# Side-chain substitutions in a minibinder for a Butyrivibrio acetyltransferase

The target was an acetyltransferase (GNAT) domain-containing protein from Butyrivibrio.

Target sequence: MDIKLVSENEIDNALDLIIRVFMEFEAPDYSEEGVDSFVNDIIKNDDFRRGCLTGQFKMYGAFDGKKIVAVMTMRKTSHIMLAFVDRDYQRQGIGKRLFEYICNDIRSNNDDIYEITVNSSPYGEKFYTSLRFIRISEEQEKHGIKYIPMVYKLKEFNRY

Starting binder sequence: MTKEEEIEYVKFVIKQVKKKLKEVEEEDDSYYYIPASLQVAISLNYVPNLEKYKELLELKEEAEKVHSKEELIKVIKKIIKKLEEILKELEK

Modelled complex:
Amino acid sequence: MDIKLVSENEIDNALDLIIRVFMEFEAPDYSEEGVDSFVNDIIKNDDFRRGCLTGQFKMYGAFDGKKIVAVMTMRKTSHIMLAFVDRDYQRQGIGKRLFEYICNDIRSNNDDIYEITVNSSPYGEKFYTSLRFIRISEEQEKHGIKYIPMVYKLKEFNRY
Amino acid sequence: MTKEEEIEYVKFVIKQVKKKLKEVEEEDDSYYYIPASLQVAISLNYVPNLEKYKELLELKEEAEKVHSKEELIKVIKKIIKKLEEILKELEK
Repeated sequence: MDIKLVSENEIDNALDLIIRVFMEFEAPDYSEEGVDSFVNDIIKNDDFRRGCLTGQFKMYGAFDGKKIVAVMTMRKTSHIMLAFVDRDYQRQGIGKRLFEYICNDIRSNNDDIYEITVNSSPYGEKFYTSLRFIRISEEQEKHGIKYIPMVYKLKEFNRY
Repeated sequence: MTKEEEIEYVKFVIKQVKKKLKEVEEEDDSYYYIPASLQVAISLNYVPNLEKYKELLELKEEAEKVHSKEELIKVIKKIIKKLEEILKELEK
């Protein structure tokens, strides 16, 4: 199992994985407008694809050989934008390993980042809780999308 | 906590919030304000004795409730102004 940034020849498979898993596990909790927005305004948006390839977004993947089986995408280094694990690979600790790899990458390259944040879907909250994320507030809804703000403490601020 | 340590925390928060303001202003994605508002609110938790600064708490709540990039930018600027007032008072 390799964990790495998703490359140009891998990105379309990564995006397909995201859509498949979202449609099976998260879409039932969304309105039709919310599903449409996620799929068409984000995942299939050419600007998003380009951003993943140019480094505006850091898309990390877990690979079983050439098969991408998990994706976690970071925005502005410390915000989780997307996190999906292939149905057949769930509950094998792959999501945790992917997150730990990303945490190590952030720590190695940044001395001013203390937290990782996510606006979790209702489906995803259990996963983030298992990683020691904590709810910051109640479930919110904006633009037809339900989310739960959560935070993970990456390191302590200890200037004193 | 010493007064000098309190000043350092407030300076840290000002730096973080100003960085986020620049990121929001430069971002073309009209929905980026949603994760940015979360990160601004979290940064304010580093202000020592945050509970005694009622105006700052109101601005934190306002940031959590914005509905656009433009609304967030306005609130962040107010937050920075209030933080700078707090810093000036601490440095007396």

Nothing was measured in a laboratory: every structure and every outcome was a computational prediction.

## 1. Tyr31→Gln

The Tyr31→Gln variant was predicted to associate far less readily than the starting design, which remained the template. Tyr31, in the binder's second helix, had rested against target His143, whereas the glutamine variant could not be placed reliably. A flexible, polar amide was probably a poor replacement for the ring's nonpolar surface.

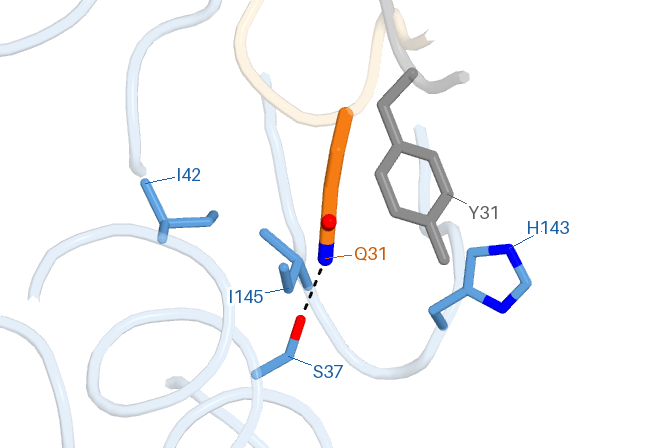
Binder Tyr31→Gln, with the old side chain in gray, the new one in orange, and target Ser37, Ile42, His143 and Ile145 in blue. The close-ups each come from a single predicted structure, whose polar contacts are dashed; the text goes by what most predictions agree on, which may be fewer bonds.

## 2. Tyr9→Gln

In modelled binding, the Tyr9→Gln variant was severely impaired. Tyr9, in the first helix, had lain against target Phe157 and Tyr160. With glutamine, no dependable binding arrangement emerged, suggesting that this aromatic patch needed a ring opposite it. The template kept Tyr9.

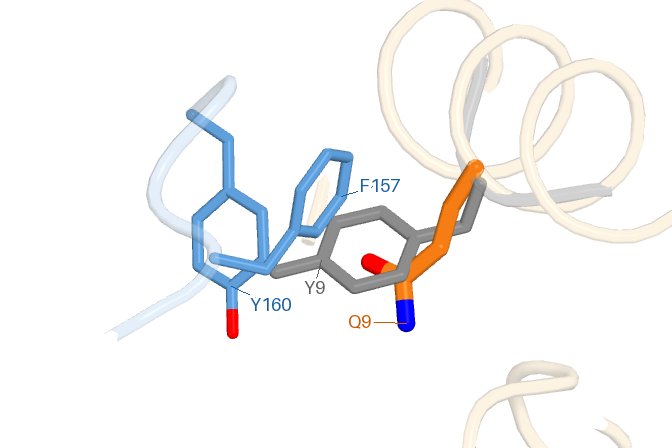
Tyr9→Gln, overlaid on the earlier design's pose, with target Phe157 and Tyr160.

## 3. Glu5→Asp and Ile42→Trp

Against the template, Glu5→Asp with Ile42→Trp was predicted to make a far poorer binder. Glu5 in the first helix had touched target Tyr160, and Ile42 in the second had nestled among target Glu115, Ile136 and Val151. The variant's placement was uncertain. Crowding by tryptophan was a plausible cause, but neither substitution was tested alone, and both were dropped.

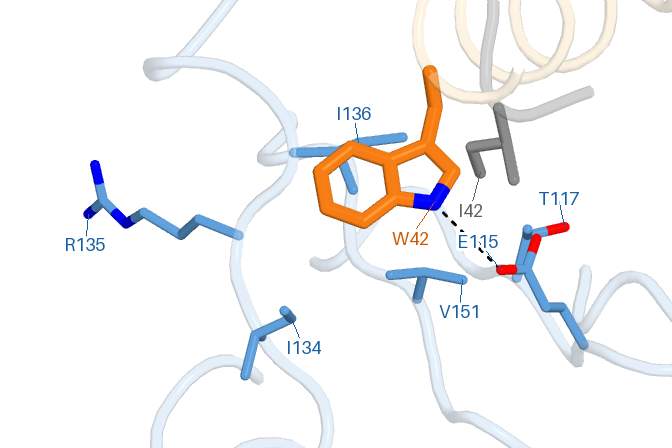
Ile42→Trp beside target residues including Glu115, Thr117, Ile136 and Val151.

## 4. Ile42→Val

The Ile42→Val variant was expected to associate far more readily, and it became the template. Valine still met target Glu115 and Val151 but no longer reached Ile136, while binder Glu8 gained contact with target Tyr160. Being one carbon smaller yet still branched and nonpolar, valine may have let the helix settle more comfortably.

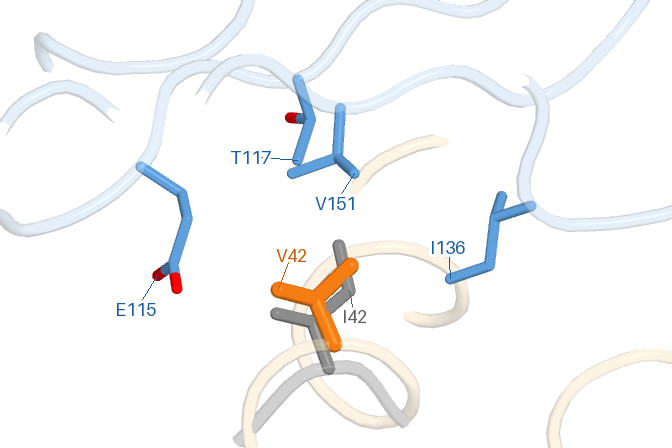
Ile42→Val with target Glu115, Thr117, Ile136 and Val151.

## 5. Leu38→Tyr

Predicted binding was greatly impaired by Leu38→Tyr. Leucine, in the second helix, had fitted against target Thr117, Ile136 and Pro149. Tyrosine retained only Ile136, and binder Gln39 lost its hydrogen bond to target Ser78. The larger ring apparently sat poorly in this template, which kept leucine.

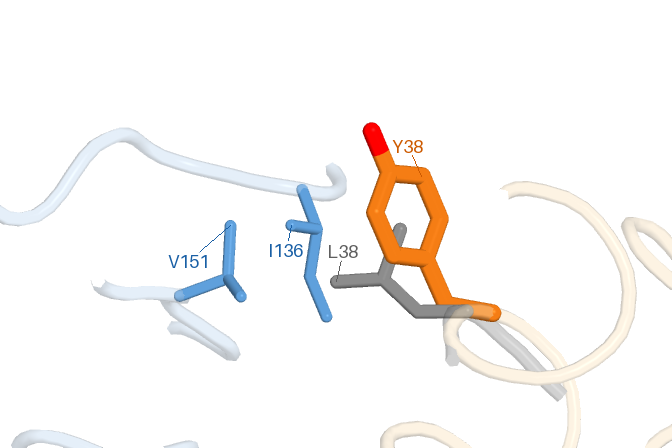
Leu38→Tyr near target Ile136 and Val151, with the old binder overlaid on the new pose.

## 6. Glu5→Leu

Compared with the template, Glu5→Leu was predicted to leave binding essentially unchanged. Leucine found no consistent partner, and the contacts that binder Glu5 and Glu8 had made with target Tyr160 both disappeared. Those contacts therefore seemed to contribute little. The substitution was not carried forward.

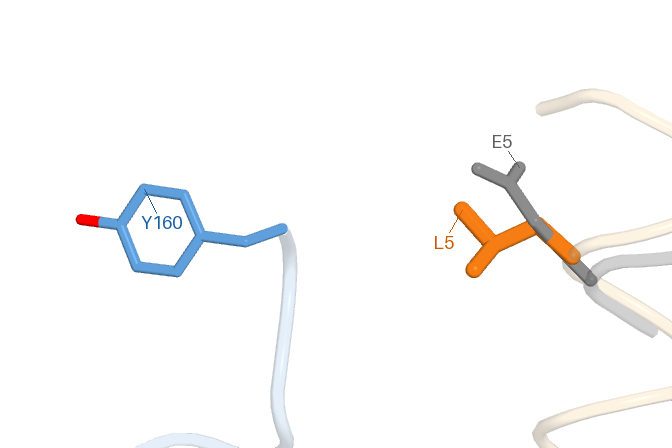
Glu5→Leu with target Tyr160.

## 7. Tyr32→Glu

The Tyr32→Glu variant was computed to associate far less readily than the template and was set aside. Tyr32, in the second helix, had leaned on target Arg75 and Lys76. Although glutamate complemented their charge, no convincing complex resulted. The ring's broad surface against these long side chains may have mattered more than an added negative charge.

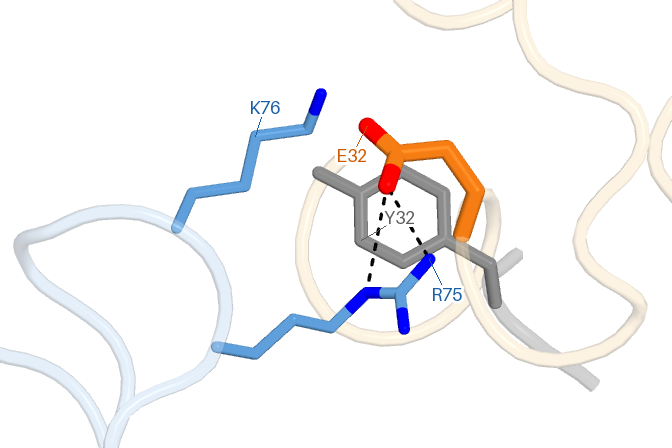
Tyr32→Glu with target Arg75 and Lys76.

## 8. Tyr31→Leu and Tyr46→Arg

Modelled binding was improved by Tyr31→Leu with Tyr46→Arg, and both entered the template. Leu31 preserved the contact with target His143. Further along the second helix, Tyr46 had hydrogen-bonded to target Glu115 and touched Phe157. Arginine formed a salt bridge with Glu115 and lay against both Tyr114 and Phe157, while binder Val42 gained contact with target Ile136.

Arginine's charged tip and long stem seemed well suited to an acid flanked by aromatic rings, but the gain could not be assigned to either substitution alone.

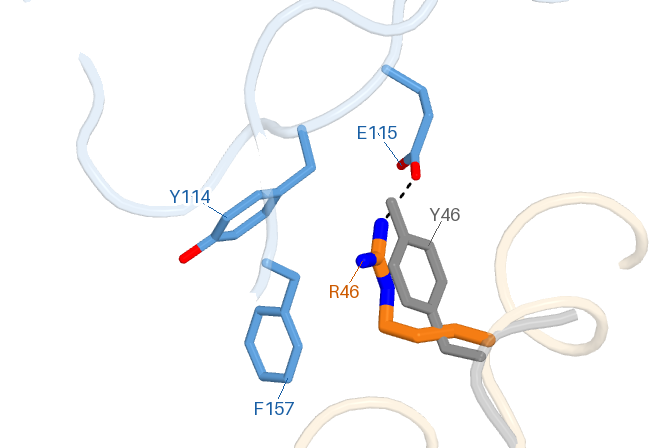
Tyr46→Arg with target Tyr114, Glu115 and Phe157.

## 9. Arg46→Leu

Against the new template, Arg46→Leu was predicted to give a poorer binder. Leucine only grazed target Glu115, giving up the salt bridge and the contacts with Tyr114 and Phe157. Nonpolar bulk apparently could not replace reach and charge, so arginine stayed.

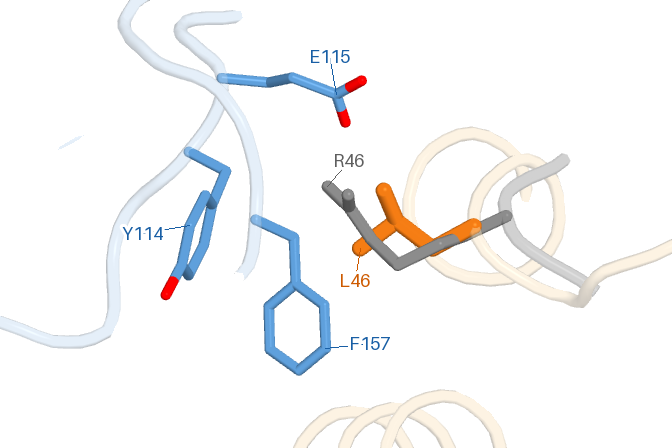
Arg46→Leu with target Tyr114, Glu115 and Phe157.

## 10. Gln16→Lys and Leu31→Tyr

The variant combining Gln16→Lys and Leu31→Tyr was expected to associate far less readily than the template. Gln16, in the first helix, had hydrogen-bonded to the backbone of target Asp112, and Leu31 had touched target His143. The variant lacked a trustworthy placement, so its contacts offered no explanation. Earlier templates had tolerated Tyr31, which cast suspicion on lysine without isolating it. Neither substitution was kept.

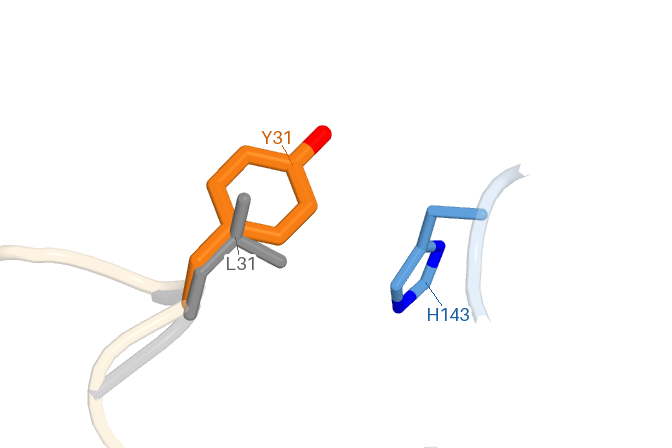
Leu31→Tyr, overlaid on the earlier design's pose, with target His143.

## 11. Tyr9→Phe and Gln39→Arg

In predicted binding, the variant carrying Tyr9→Phe and Gln39→Arg was strongly impaired. Phe9 still met target Phe157 but lacked the hydroxyl that had bonded to its backbone. In the second helix, Gln39 had hydrogen-bonded to target Ser78 and Thr117, whereas arginine merely brushed them and His79.

Either loss could have contributed, and a new contact between binder Val42 and target Thr117 did not compensate. The template was retained.

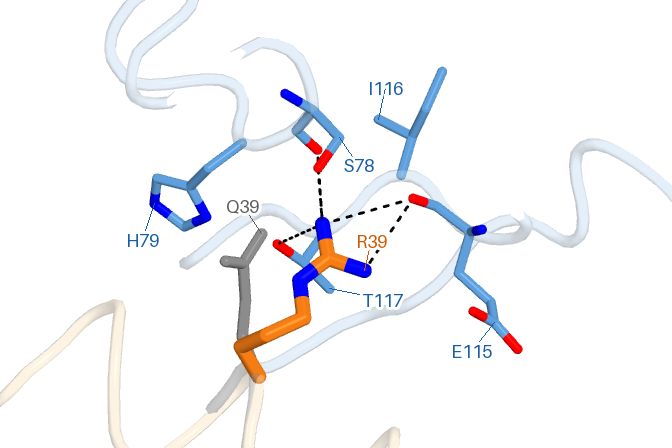
Gln39→Arg beside target residues including Ser78, His79 and Thr117.

## 12. Val66→Asp

Relative to the template, Val66→Asp was predicted to yield a much poorer binder and was discarded. Val66, in a loop, had hydrogen-bonded through its backbone to target Lys142. Aspartate formed a salt bridge with that lysine instead, and binder Glu8 and Lys19 gained bridges to target Arg159 and Asp112, respectively.

However, binder Leu31 and Tyr33 lost their hold on target His143, and binder Ile34 parted from Lys142. The new charge pairs seemingly came at the expense of more valuable second-helix contacts.

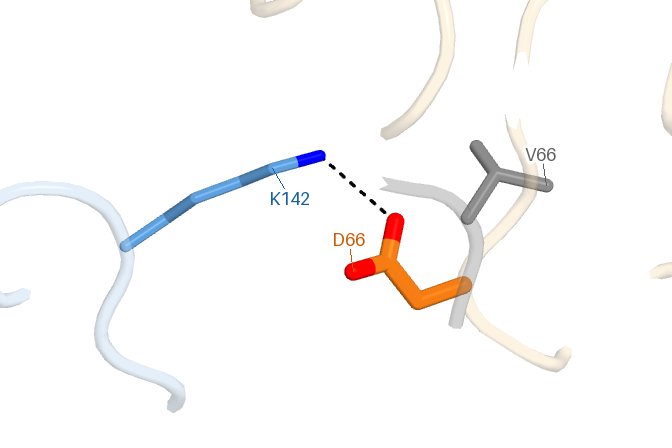
Val66→Asp with target Lys142.

## 13. Leu38→Tyr

The Leu38→Tyr variant was predicted to associate more readily than the template, and replaced it. Tyrosine gave up leucine's contact with target Thr117 but kept Ile136 and Pro149, and added both packing and a hydrogen bond with target Tyr147. Binder Lys19 also gained a salt bridge to target Asp112.

The same substitution had been very costly in variant 5, before Leu31 and Arg46 were present. That pair may have seated the helix so that the ring could reach Tyr147, illustrating how a substitution's effect can depend on its background.

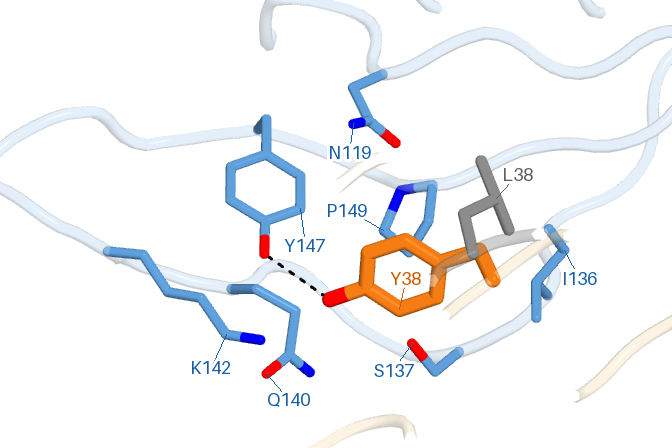
Leu38→Tyr beside target residues including Ile136, Tyr147 and Pro149.

## 14. Arg46→Ser

Computed binding was severely impaired by Arg46→Ser. Arginine had engaged target Tyr114, Glu115 and Phe157, and without it the binder had no well-defined position. Serine was probably too short to supply either packing or a polar link to Glu115. The template kept Arg46.

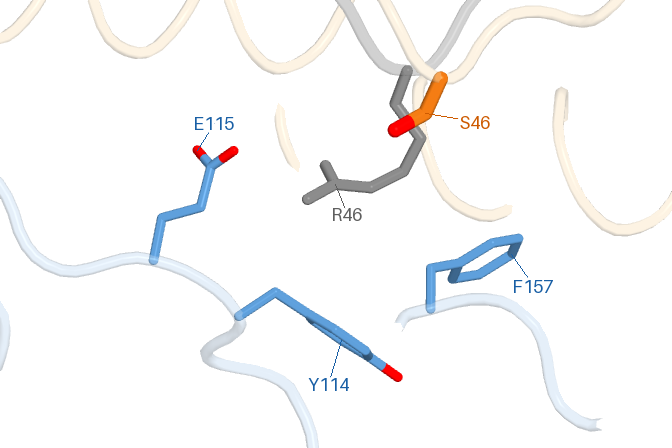
Arg46→Ser with target Tyr114, Glu115 and Phe157.

## 15. Tyr32→Glu

Against the template, Tyr32→Glu was predicted to make a poorer binder. Glutamate lay against target Arg75 and formed a salt bridge with it, but lost tyrosine's contact with Lys76. Binder Asp29 also stopped packing against Arg75, and binder Gln39 lost its bond to target Ser78. The penalty was milder than in variant 7, but the ring again seemed more useful than the charge, and Tyr32 stayed.

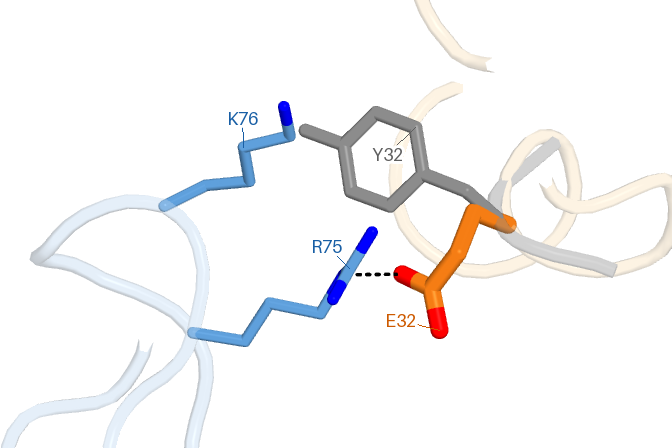
Tyr32→Glu with target Arg75 and Lys76.

## 16. Glu5→Trp and Glu8→Ser

The variant with Glu5→Trp and Glu8→Ser was expected to associate far less readily than the template. Trp5 traded contact with target Tyr160 for a glancing touch on Arg159. Also in the first helix, Glu8 had skimmed target Phe157 and Arg159, while serine had no lasting partner.

The whole binder shifted: its Tyr9, Asp29 and Leu31 lost their packing against target Phe157, Arg75 and His143, respectively. New contacts with target Lys76 and Asn119 did not make up for this. Neither substitution could be blamed alone, and both were dropped.

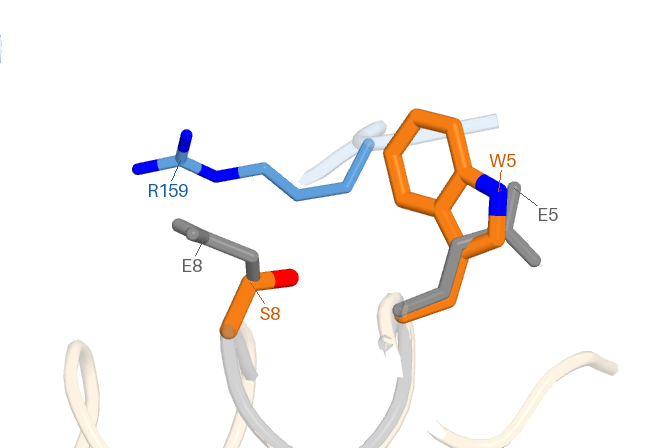
Glu5→Trp and Glu8→Ser near target Arg159, with the old binder overlaid on the new pose.

## What this target wanted from a binder

The best design was variant 13, which carried Tyr31→Leu, Leu38→Tyr, Ile42→Val and Tyr46→Arg and was predicted to bind far better than the start.

Final binder sequence: MTKEEEIEYVKFVIKQVKKKLKEVEEEDDSLYYIPASYQVAVSLNRVPNLEKYKELLELKEEAEKVHSKEELIKVIKKIIKKLEEILKELEK

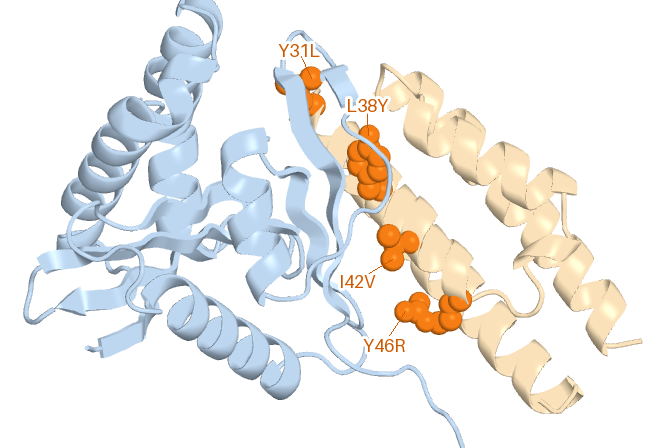
The final complex, with the target in pale blue, the binder in pale orange, and side chains that differ from the start as orange spheres.

The predictions favored an interface built around the binder's second helix. It did best with nonpolar surface at position 31 against target His143, an aromatic ring at 32 across Arg75 and Lys76, and a compact valine at 42 beside Ile136 and Val151. At 46, a long, positive arginine paired with target Glu115 while touching Tyr114 and Phe157. Tyrosine at 38 reached target Tyr147, but helped only once Leu31 and Arg46 were present.

The favored design also kept binder Tyr9 against target Phe157 and Val66 beside target Lys142. It retained the hydrogen-bonding glutamines at 16 and 39, although these were only changed alongside other residues.

The predictions disfavored glutamine at 9 or 31, acids at 32 or 66, shorter uncharged residues at 46 and, less certainly, bulk at 42. An added salt bridge was no bargain when established packing and hydrogen bonds were lost with it.